The target is a TetR family transcriptional regulator from Gammaproteobacteria.

Target sequence: MARKPTEERREEIVQALLALAAERGASNVSTQAIADRVGIAQPTIFRHFPTRDAIFRAALDSIGRKLLDVLTPILSGRGPADTRLRKLLTRQLRFISRRKGLPRLIFSERLHLEDPELKVVVRSIMDRYTSRLETLLQEGTGQGCFRQDLEAAETARLIVAMIQGLVMRWSLSDFEFPLDQQGEVLWRLLEPALLAQPTRSPSAPGPHQHSFG

Starting minibinder sequence: SVEELISDTRDLIEATDELIDDLEDAGNPKDKDTIKQLKKILKSLEVILKILEAISDAIGQGVHSDDQDMKIRMFYNQVKSYQVTVANFARAR

Folding the sequences together gives this model.
Amino acid sequence: MARKPTEERREEIVQALLALAAERGASNVSTQAIADRVGIAQPTIFRHFPTRDAIFRAALDSIGRKLLDVLTPILSGRGPADTRLRKLLTRQLRFISRRKGLPRLIFSERLHLEDPELKVVVRSIMDRYTSRLETLLQEGTGQGCFRQDLEAAETARLIVAMIQGLVMRWSLSDFEFPLDQQGEVLWRLLEPALLAQPTRSPSAPGPHQHSFG
Amino acid sequence: SVEELISDTRDLIEATDELIDDLEDAGNPKDKDTIKQLKKILKSLEVILKILEAISDAIGQGVHSDDQDMKIRMFYNQVKSYQVTVANFARAR
């Protein structure tokens, strides 16, 4: 379906910003550089976005909406919560792996020091994602796939922190390792910690499990 | 515009990824050839995306040629063809 001309122009500007942020960091992206990348005159940028910071906010909103489109069917779906959590981790990290501008934008000084509205937007997205992940963990406990003693809110925050840490290090390494493969690695780490087990966890054989001296 | 095609290409990559995941999760042996074809399409789209990003960078540096325009039109047609193919595999489920 064709997008309306104004929406198409705004999306082009947003994508140019993200490409430039990936290449040179968010602080080094000027409206002239964006205009050059799109192939338009710089004043045309300002007809669509009154400030450079408005472009940054639109970029995060655009990526956030696309990510939500990928993740909502998983978060709102039916079926085993452990399968859905594995899929959530893998699809999220694959999505991010194609958008190198995202970590360069969300981990920039601009987010933390220069644009309080941008900080609020990012925090709101993170809080909503964490809350829905908590709900998924609670569903898994209710289904019997996750441990009954699972602290869902704390676990959700830790999972988000691990994802953020992977993405930050990916960006810091100039995208050296395959982020798209890390969702499965993360799942293999989390699985034994999350899944329901008997009244005690199997471990290395103890003296009582080894019947001979 | 090249930026618009880049965005459409990324969206199709995401849709193709999702379909591959769904088919692999279902585990139906009859989908094996479809999954193989979808993975080939995905690799092709990833190559197209890298070339389009390079063209966009060149245009942003003031380099714009008829050869680039021809490539953009060729890739537009390829991405459109892949959109139809991926949609057909999705509907066949």

Every structure and binding outcome here is computed, and nothing has been measured.

## Position 3

So if I introduce E3->L into the binder, does predicted binding go down? No, it goes up sharply. The starting design has no reliable placement on the target, whereas L3, in helix 1, rests against target Q15, A16, R37 and V38. A nonpolar side chain probably anchors the helix on this patch. The variant becomes the reference, the best design so far and the base for further mutations.

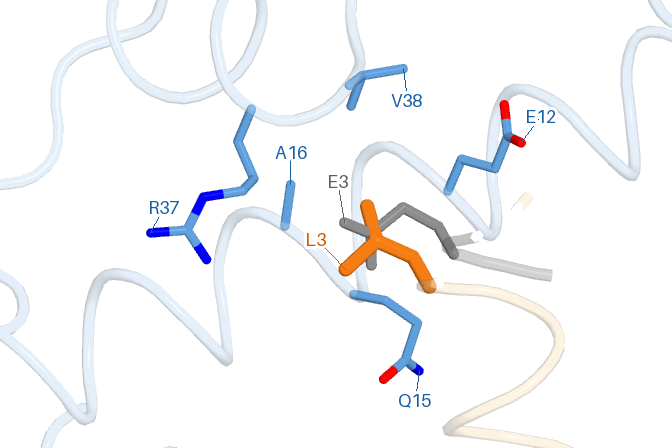
E3->L near target Q15, A16, R37 and V38, with the old side chain gray, the new one orange and target residues blue. Here and below, any dashes link polar atoms that lie close in one sampled model; the text goes by what most predictions agree on, which may be fewer bonds.

## Positions 3 and 14

Does the variant with L3->I and E14->Y gain or lose affinity compared with the reference? It is predicted to lose a great deal. In the reference, L3 covers its patch while E14 touches target F95 and forms a salt bridge with R99. The variant cannot be placed reliably. Either isoleucine's different branching or the missing negative charge could be responsible, and neither mutation is kept.

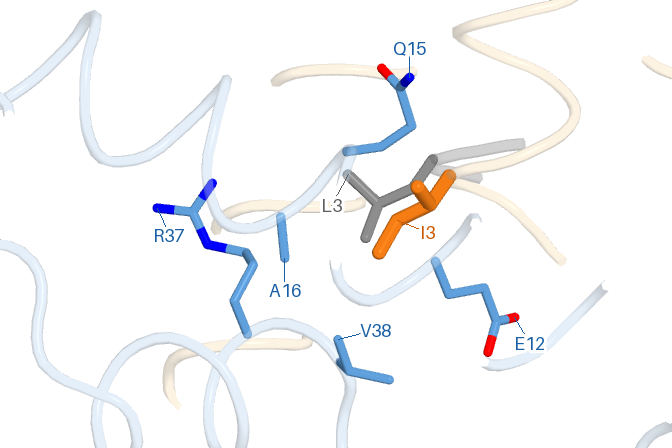
L3->I beside target Q15, A16, R37 and V38.

## Position 11

Would D11->W be a gain or a loss for binding? A predicted loss, so D11 stays. This helix 1 aspartate makes salt bridges with target K66 and R99, while tryptophan only grazes K66 and D69. Contacts also shift elsewhere, but giving up the charge pairs is the likeliest cost.

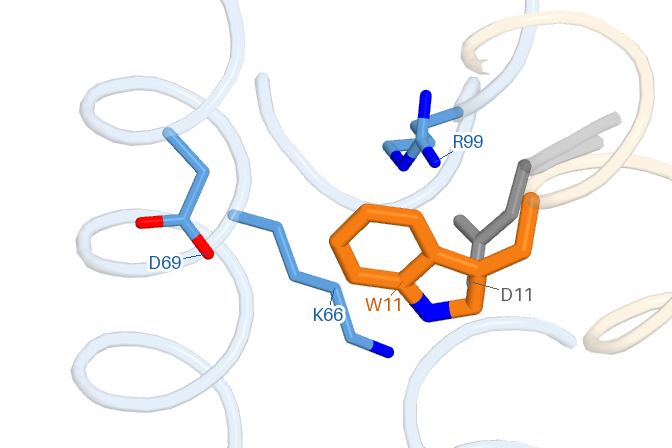
D11->W with target K66, D69 and R99.

## Positions 13 and 14

If I introduce I13->M and E14->D together, does modelled binding drop? No, it rises, and both enter the reference. M13 lies against target R98, as isoleucine does. D14 keeps the contacts with target F95 and R99, adding V70 and a salt bridge to R98. The shorter acid seems to fit these arginines better, although the paired change cannot assign it the credit.

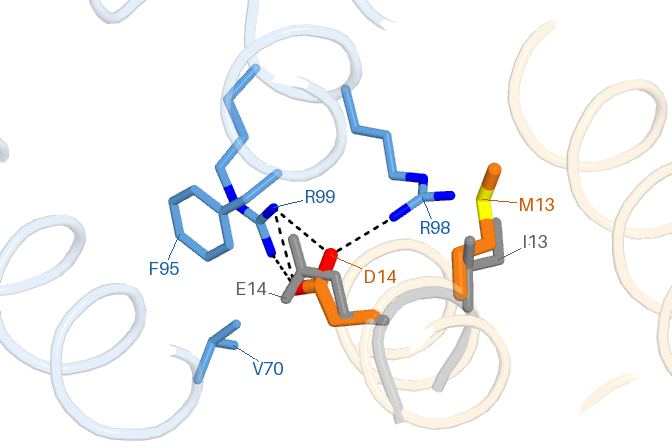
I13->M and E14->D with target V70, F95, R98 and R99.

## Position 13

Does the M13->R variant gain or lose affinity? It loses heavily in the prediction, and M13 is retained. Methionine leans on target R98, but with arginine the binder has no dependable placement. A positive charge beside R98 plausibly repels it.

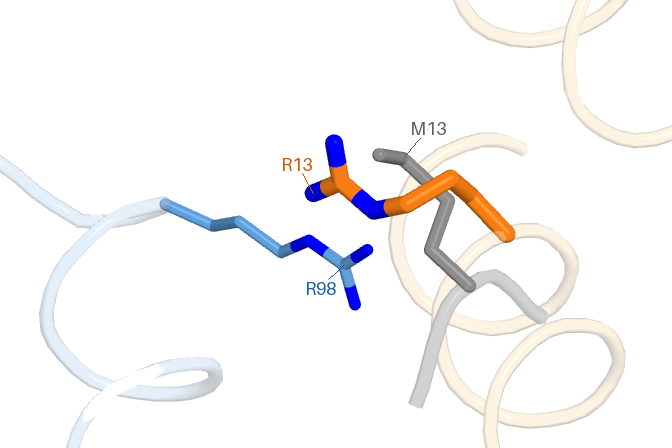
M13->R next to target R98.

## Position 10

Would R10->Q be a gain or a loss? A large predicted gain, and Q10 joins the reference. From helix 1, both side chains hydrogen bond to the backbone of target R98 and touch R99, and only arginine also packs against R98. Added contacts therefore cannot explain the result. More likely, glutamine preserves the hydrogen bond without bringing a positive charge up to the target's arginines.

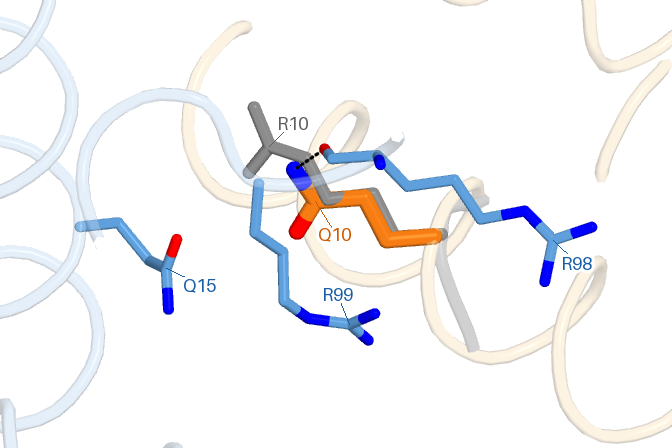
R10->Q with target Q15, R98 and R99.

## Valine at position 10

So if I now introduce Q10->V, does binding go down? Yes, it is expected to drop, so Q10 remains. Valine touches target R98 but cannot hydrogen bond to its backbone, and the contact with R99 disappears. Binder D14 also loses target V70. Being neutral is apparently only part of the job here, and a hydrogen bond donor matters too.

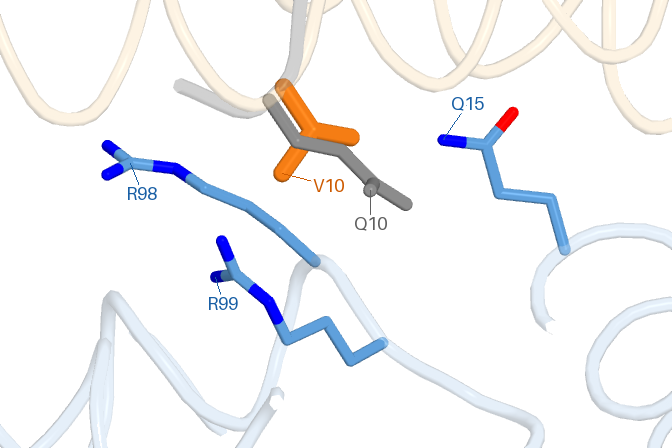
Q10->V with target Q15, R98 and R99.

## Position 18

Does the E18->S variant gain or lose affinity? Neither; predicted affinity is about the same, and the reference keeps E18. This helix 1 glutamate only brushes target P73 and R91, while serine hydrogen bonds to R91. Elsewhere, binder D21 gains contact with target K87 and binder E53 loses a salt bridge to target K100. These changes may offset one another.

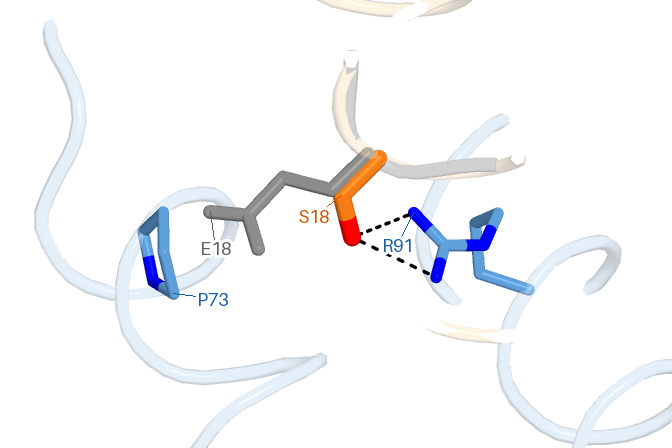
E18->S near target P73 and R91.

## Position 14

Would D14->V be a gain or a loss? A large computed loss, so D14 stays. Valine still meets target F95, but the V70 contact and the salt bridges to R98 and R99 are gone. A new bridge from binder E46 to target R98 does not make up the difference, which suggests that the negative charge is needed at position 14 itself.

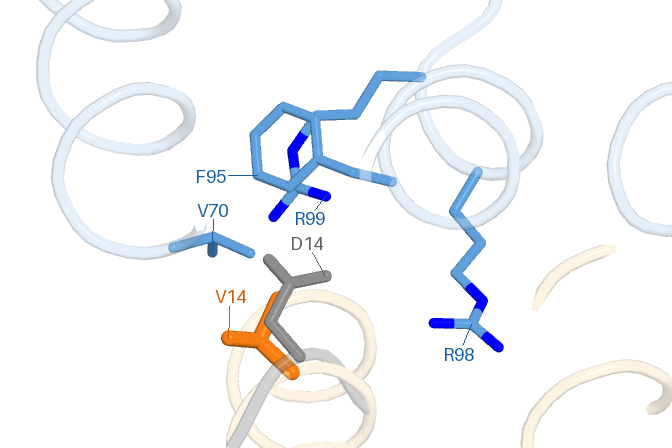
D14->V with target V70, F95, R98 and R99.

## Positions 4 and 57

If I introduce E4->L and D57->T, does predicted binding fall? No, it goes up, and both are carried forward. Binder E4, in helix 1, sits close to target E12, and binder D57, in helix 2, close to target E23, so acid faces acid at each site. L4 instead lies along target E8, E11 and E12, while T57 hydrogen bonds to E23. Binder S7 also gains a hydrogen bond to target E11. Relief of repulsion is a reasonable explanation, though each mutation's share is unknown.

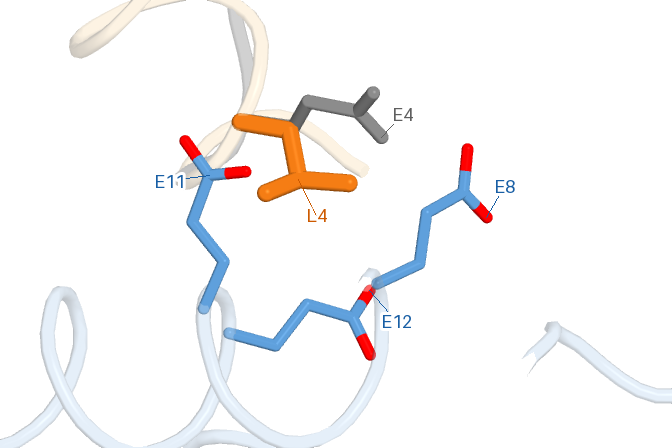
E4->L with target E8, E11 and E12.

## Position 4

Does the L4->N variant gain or lose affinity? Neither; modelled affinity is roughly conserved, and L4 stays. Asparagine only skims the target glutamates that leucine rests on, and binder S7 loses its hydrogen bond to target E11. Leucine's packing thus looks dispensable, and what these two side chains share is a lack of charge.

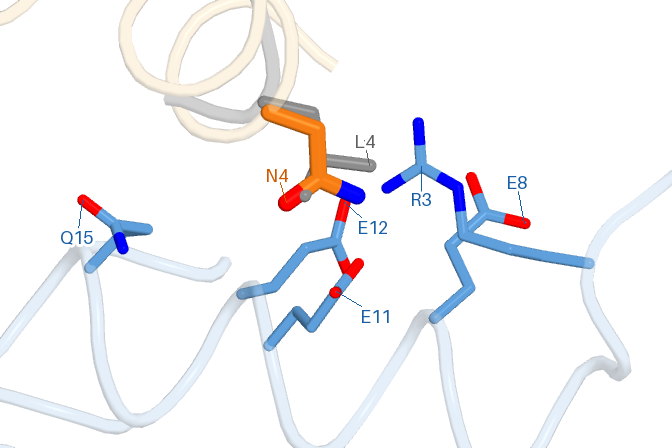
L4->N near target R3, E8, E11, E12 and Q15.

## Position 51

Would I51->G be a gain or a loss? Neither one, by the prediction, and I51 is retained. Neither residue makes lasting contact with the target from this helix 2 position, which probably explains the tolerance. Glycine generally destabilizes helices, however, so similar predicted binding need not mean an equally stable binder.

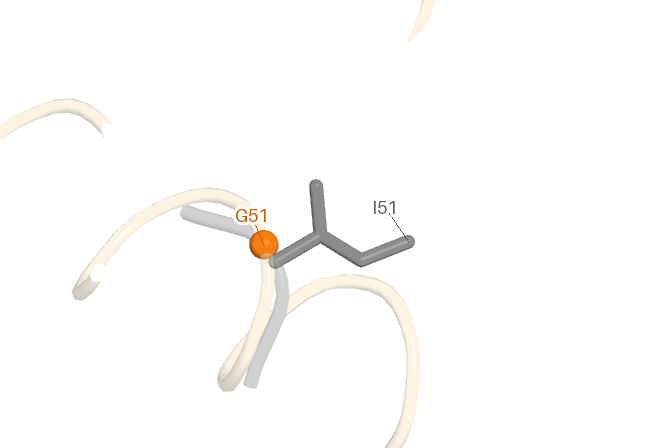
I51->G, with no target residue near enough to be drawn.

## Positions 1 and 3

So if I introduce S1->Y and L3->E, does binding go down? Yes, it is predicted to drop, and neither is kept. At the binder's tip, S1 hydrogen bonds to target E12, and Y1 does so through its backbone. E3 touches target Q15 and A16 as leucine does, and even adds a salt bridge to R37, so the contacts alone do not explain the loss. Partly burying a charge may be costly, consistent with E3->L, but tyrosine could also contribute.

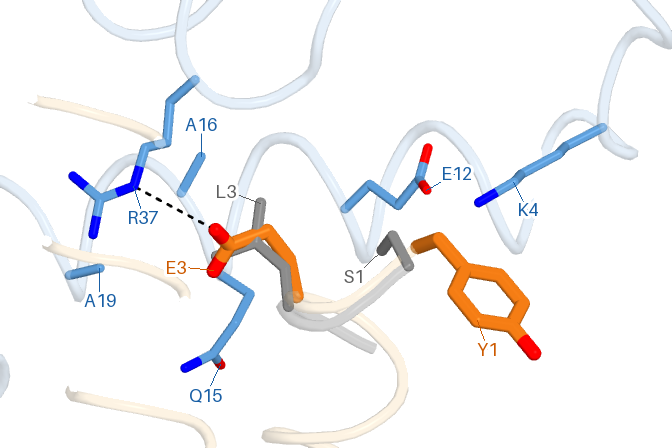
S1->Y and L3->E with target E12, Q15, A16 and R37.

## Positions 18 and 42

Does the variant with E18->N and L42->R gain or lose affinity? It loses predicted affinity, leaving the reference unchanged. N18 settles against target R91, which glutamate barely reaches. In helix 2, L42 grazes target R94 and R98, while R42 makes no persistent contact. Other contacts rearrange, with binder D17 no longer packing against target R91. Extra positive charge near these arginines may hurt, but neither mutation is tested alone.

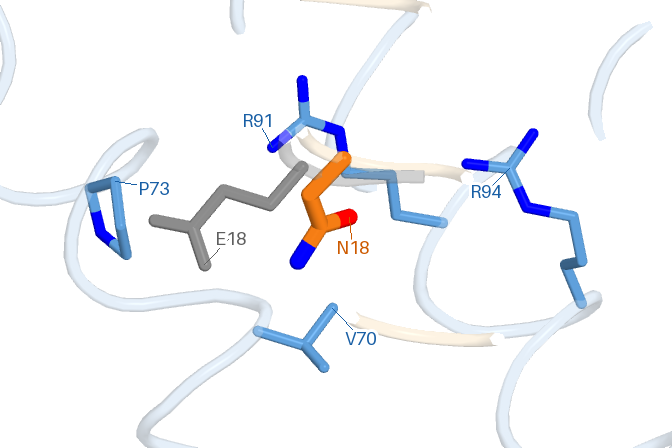
E18->N near target V70, P73, R91 and R94.

## Position 53

Would E53->N be a gain or a loss? Neither one; computed binding holds about steady, and E53 stays. This helix 2 glutamate has only glancing contact with target R98 and K100, and asparagine has no regular partner, so the position appears peripheral.

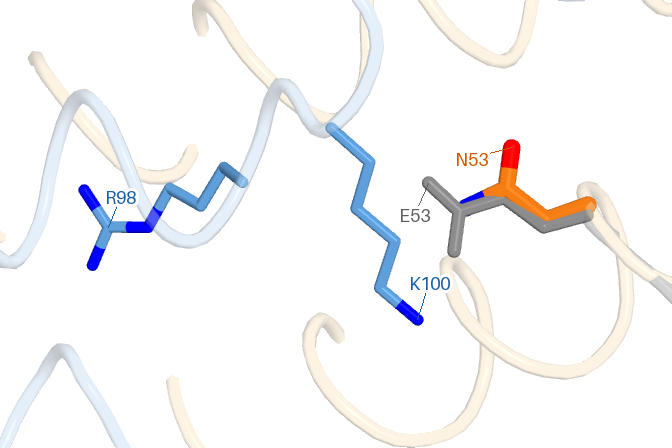
E53->N near target R98 and K100.

## What the predictions favor

The best design carries E3->L, E4->L, R10->Q, I13->M, E14->D and D57->T. It has a confidently modelled interface and is predicted to bind far better than the start.

Its sequence: SVLLLISDTQDLMDATDELIDDLEDAGNPKDKDTIKQLKKILKSLEVILKILEAISTAIGQGVHSDDQDMKIRMFYNQVKSYQVTVANFARAR

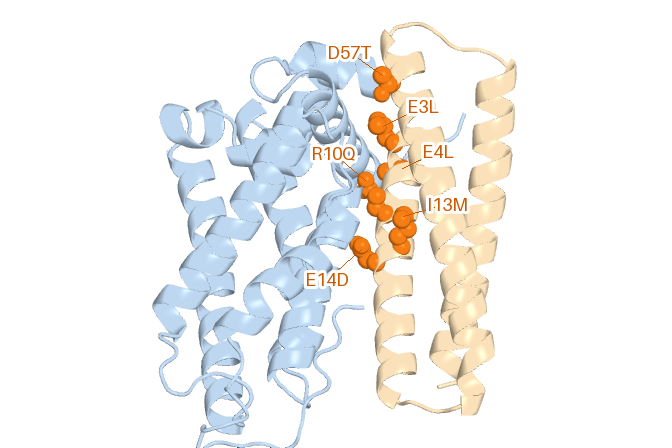
The whole final complex, with the target pale blue, the binder pale orange and side chains that differ from the start as orange spheres.

Helix 1 carries most of the interface, and the predictions favor a row of acids facing the target's basic residues. Binder D11 pairs with target K66 and R99, and binder D14 with target R98 and R99. Binder D17, D21 and D25 extend the row toward target R94, R91 and K87, though no variant tests them.

Beside these acids, the favored side chains are neutral: glutamine at 10 to hydrogen bond with the backbone of target R98, and a nonpolar residue such as methionine at 13. Position 3 does best with leucine against target Q15 and A16. Uncharged residues at 4 and 57, taken together, suit the target glutamates they face, while positions 18, 51 and 53 tolerate the single mutations tried.

The predictions argue against arginine at 10 or 13, against acids facing the target's glutamates, and against trading the polar interactions at 10, 11 or 14 for hydrophobic side chains.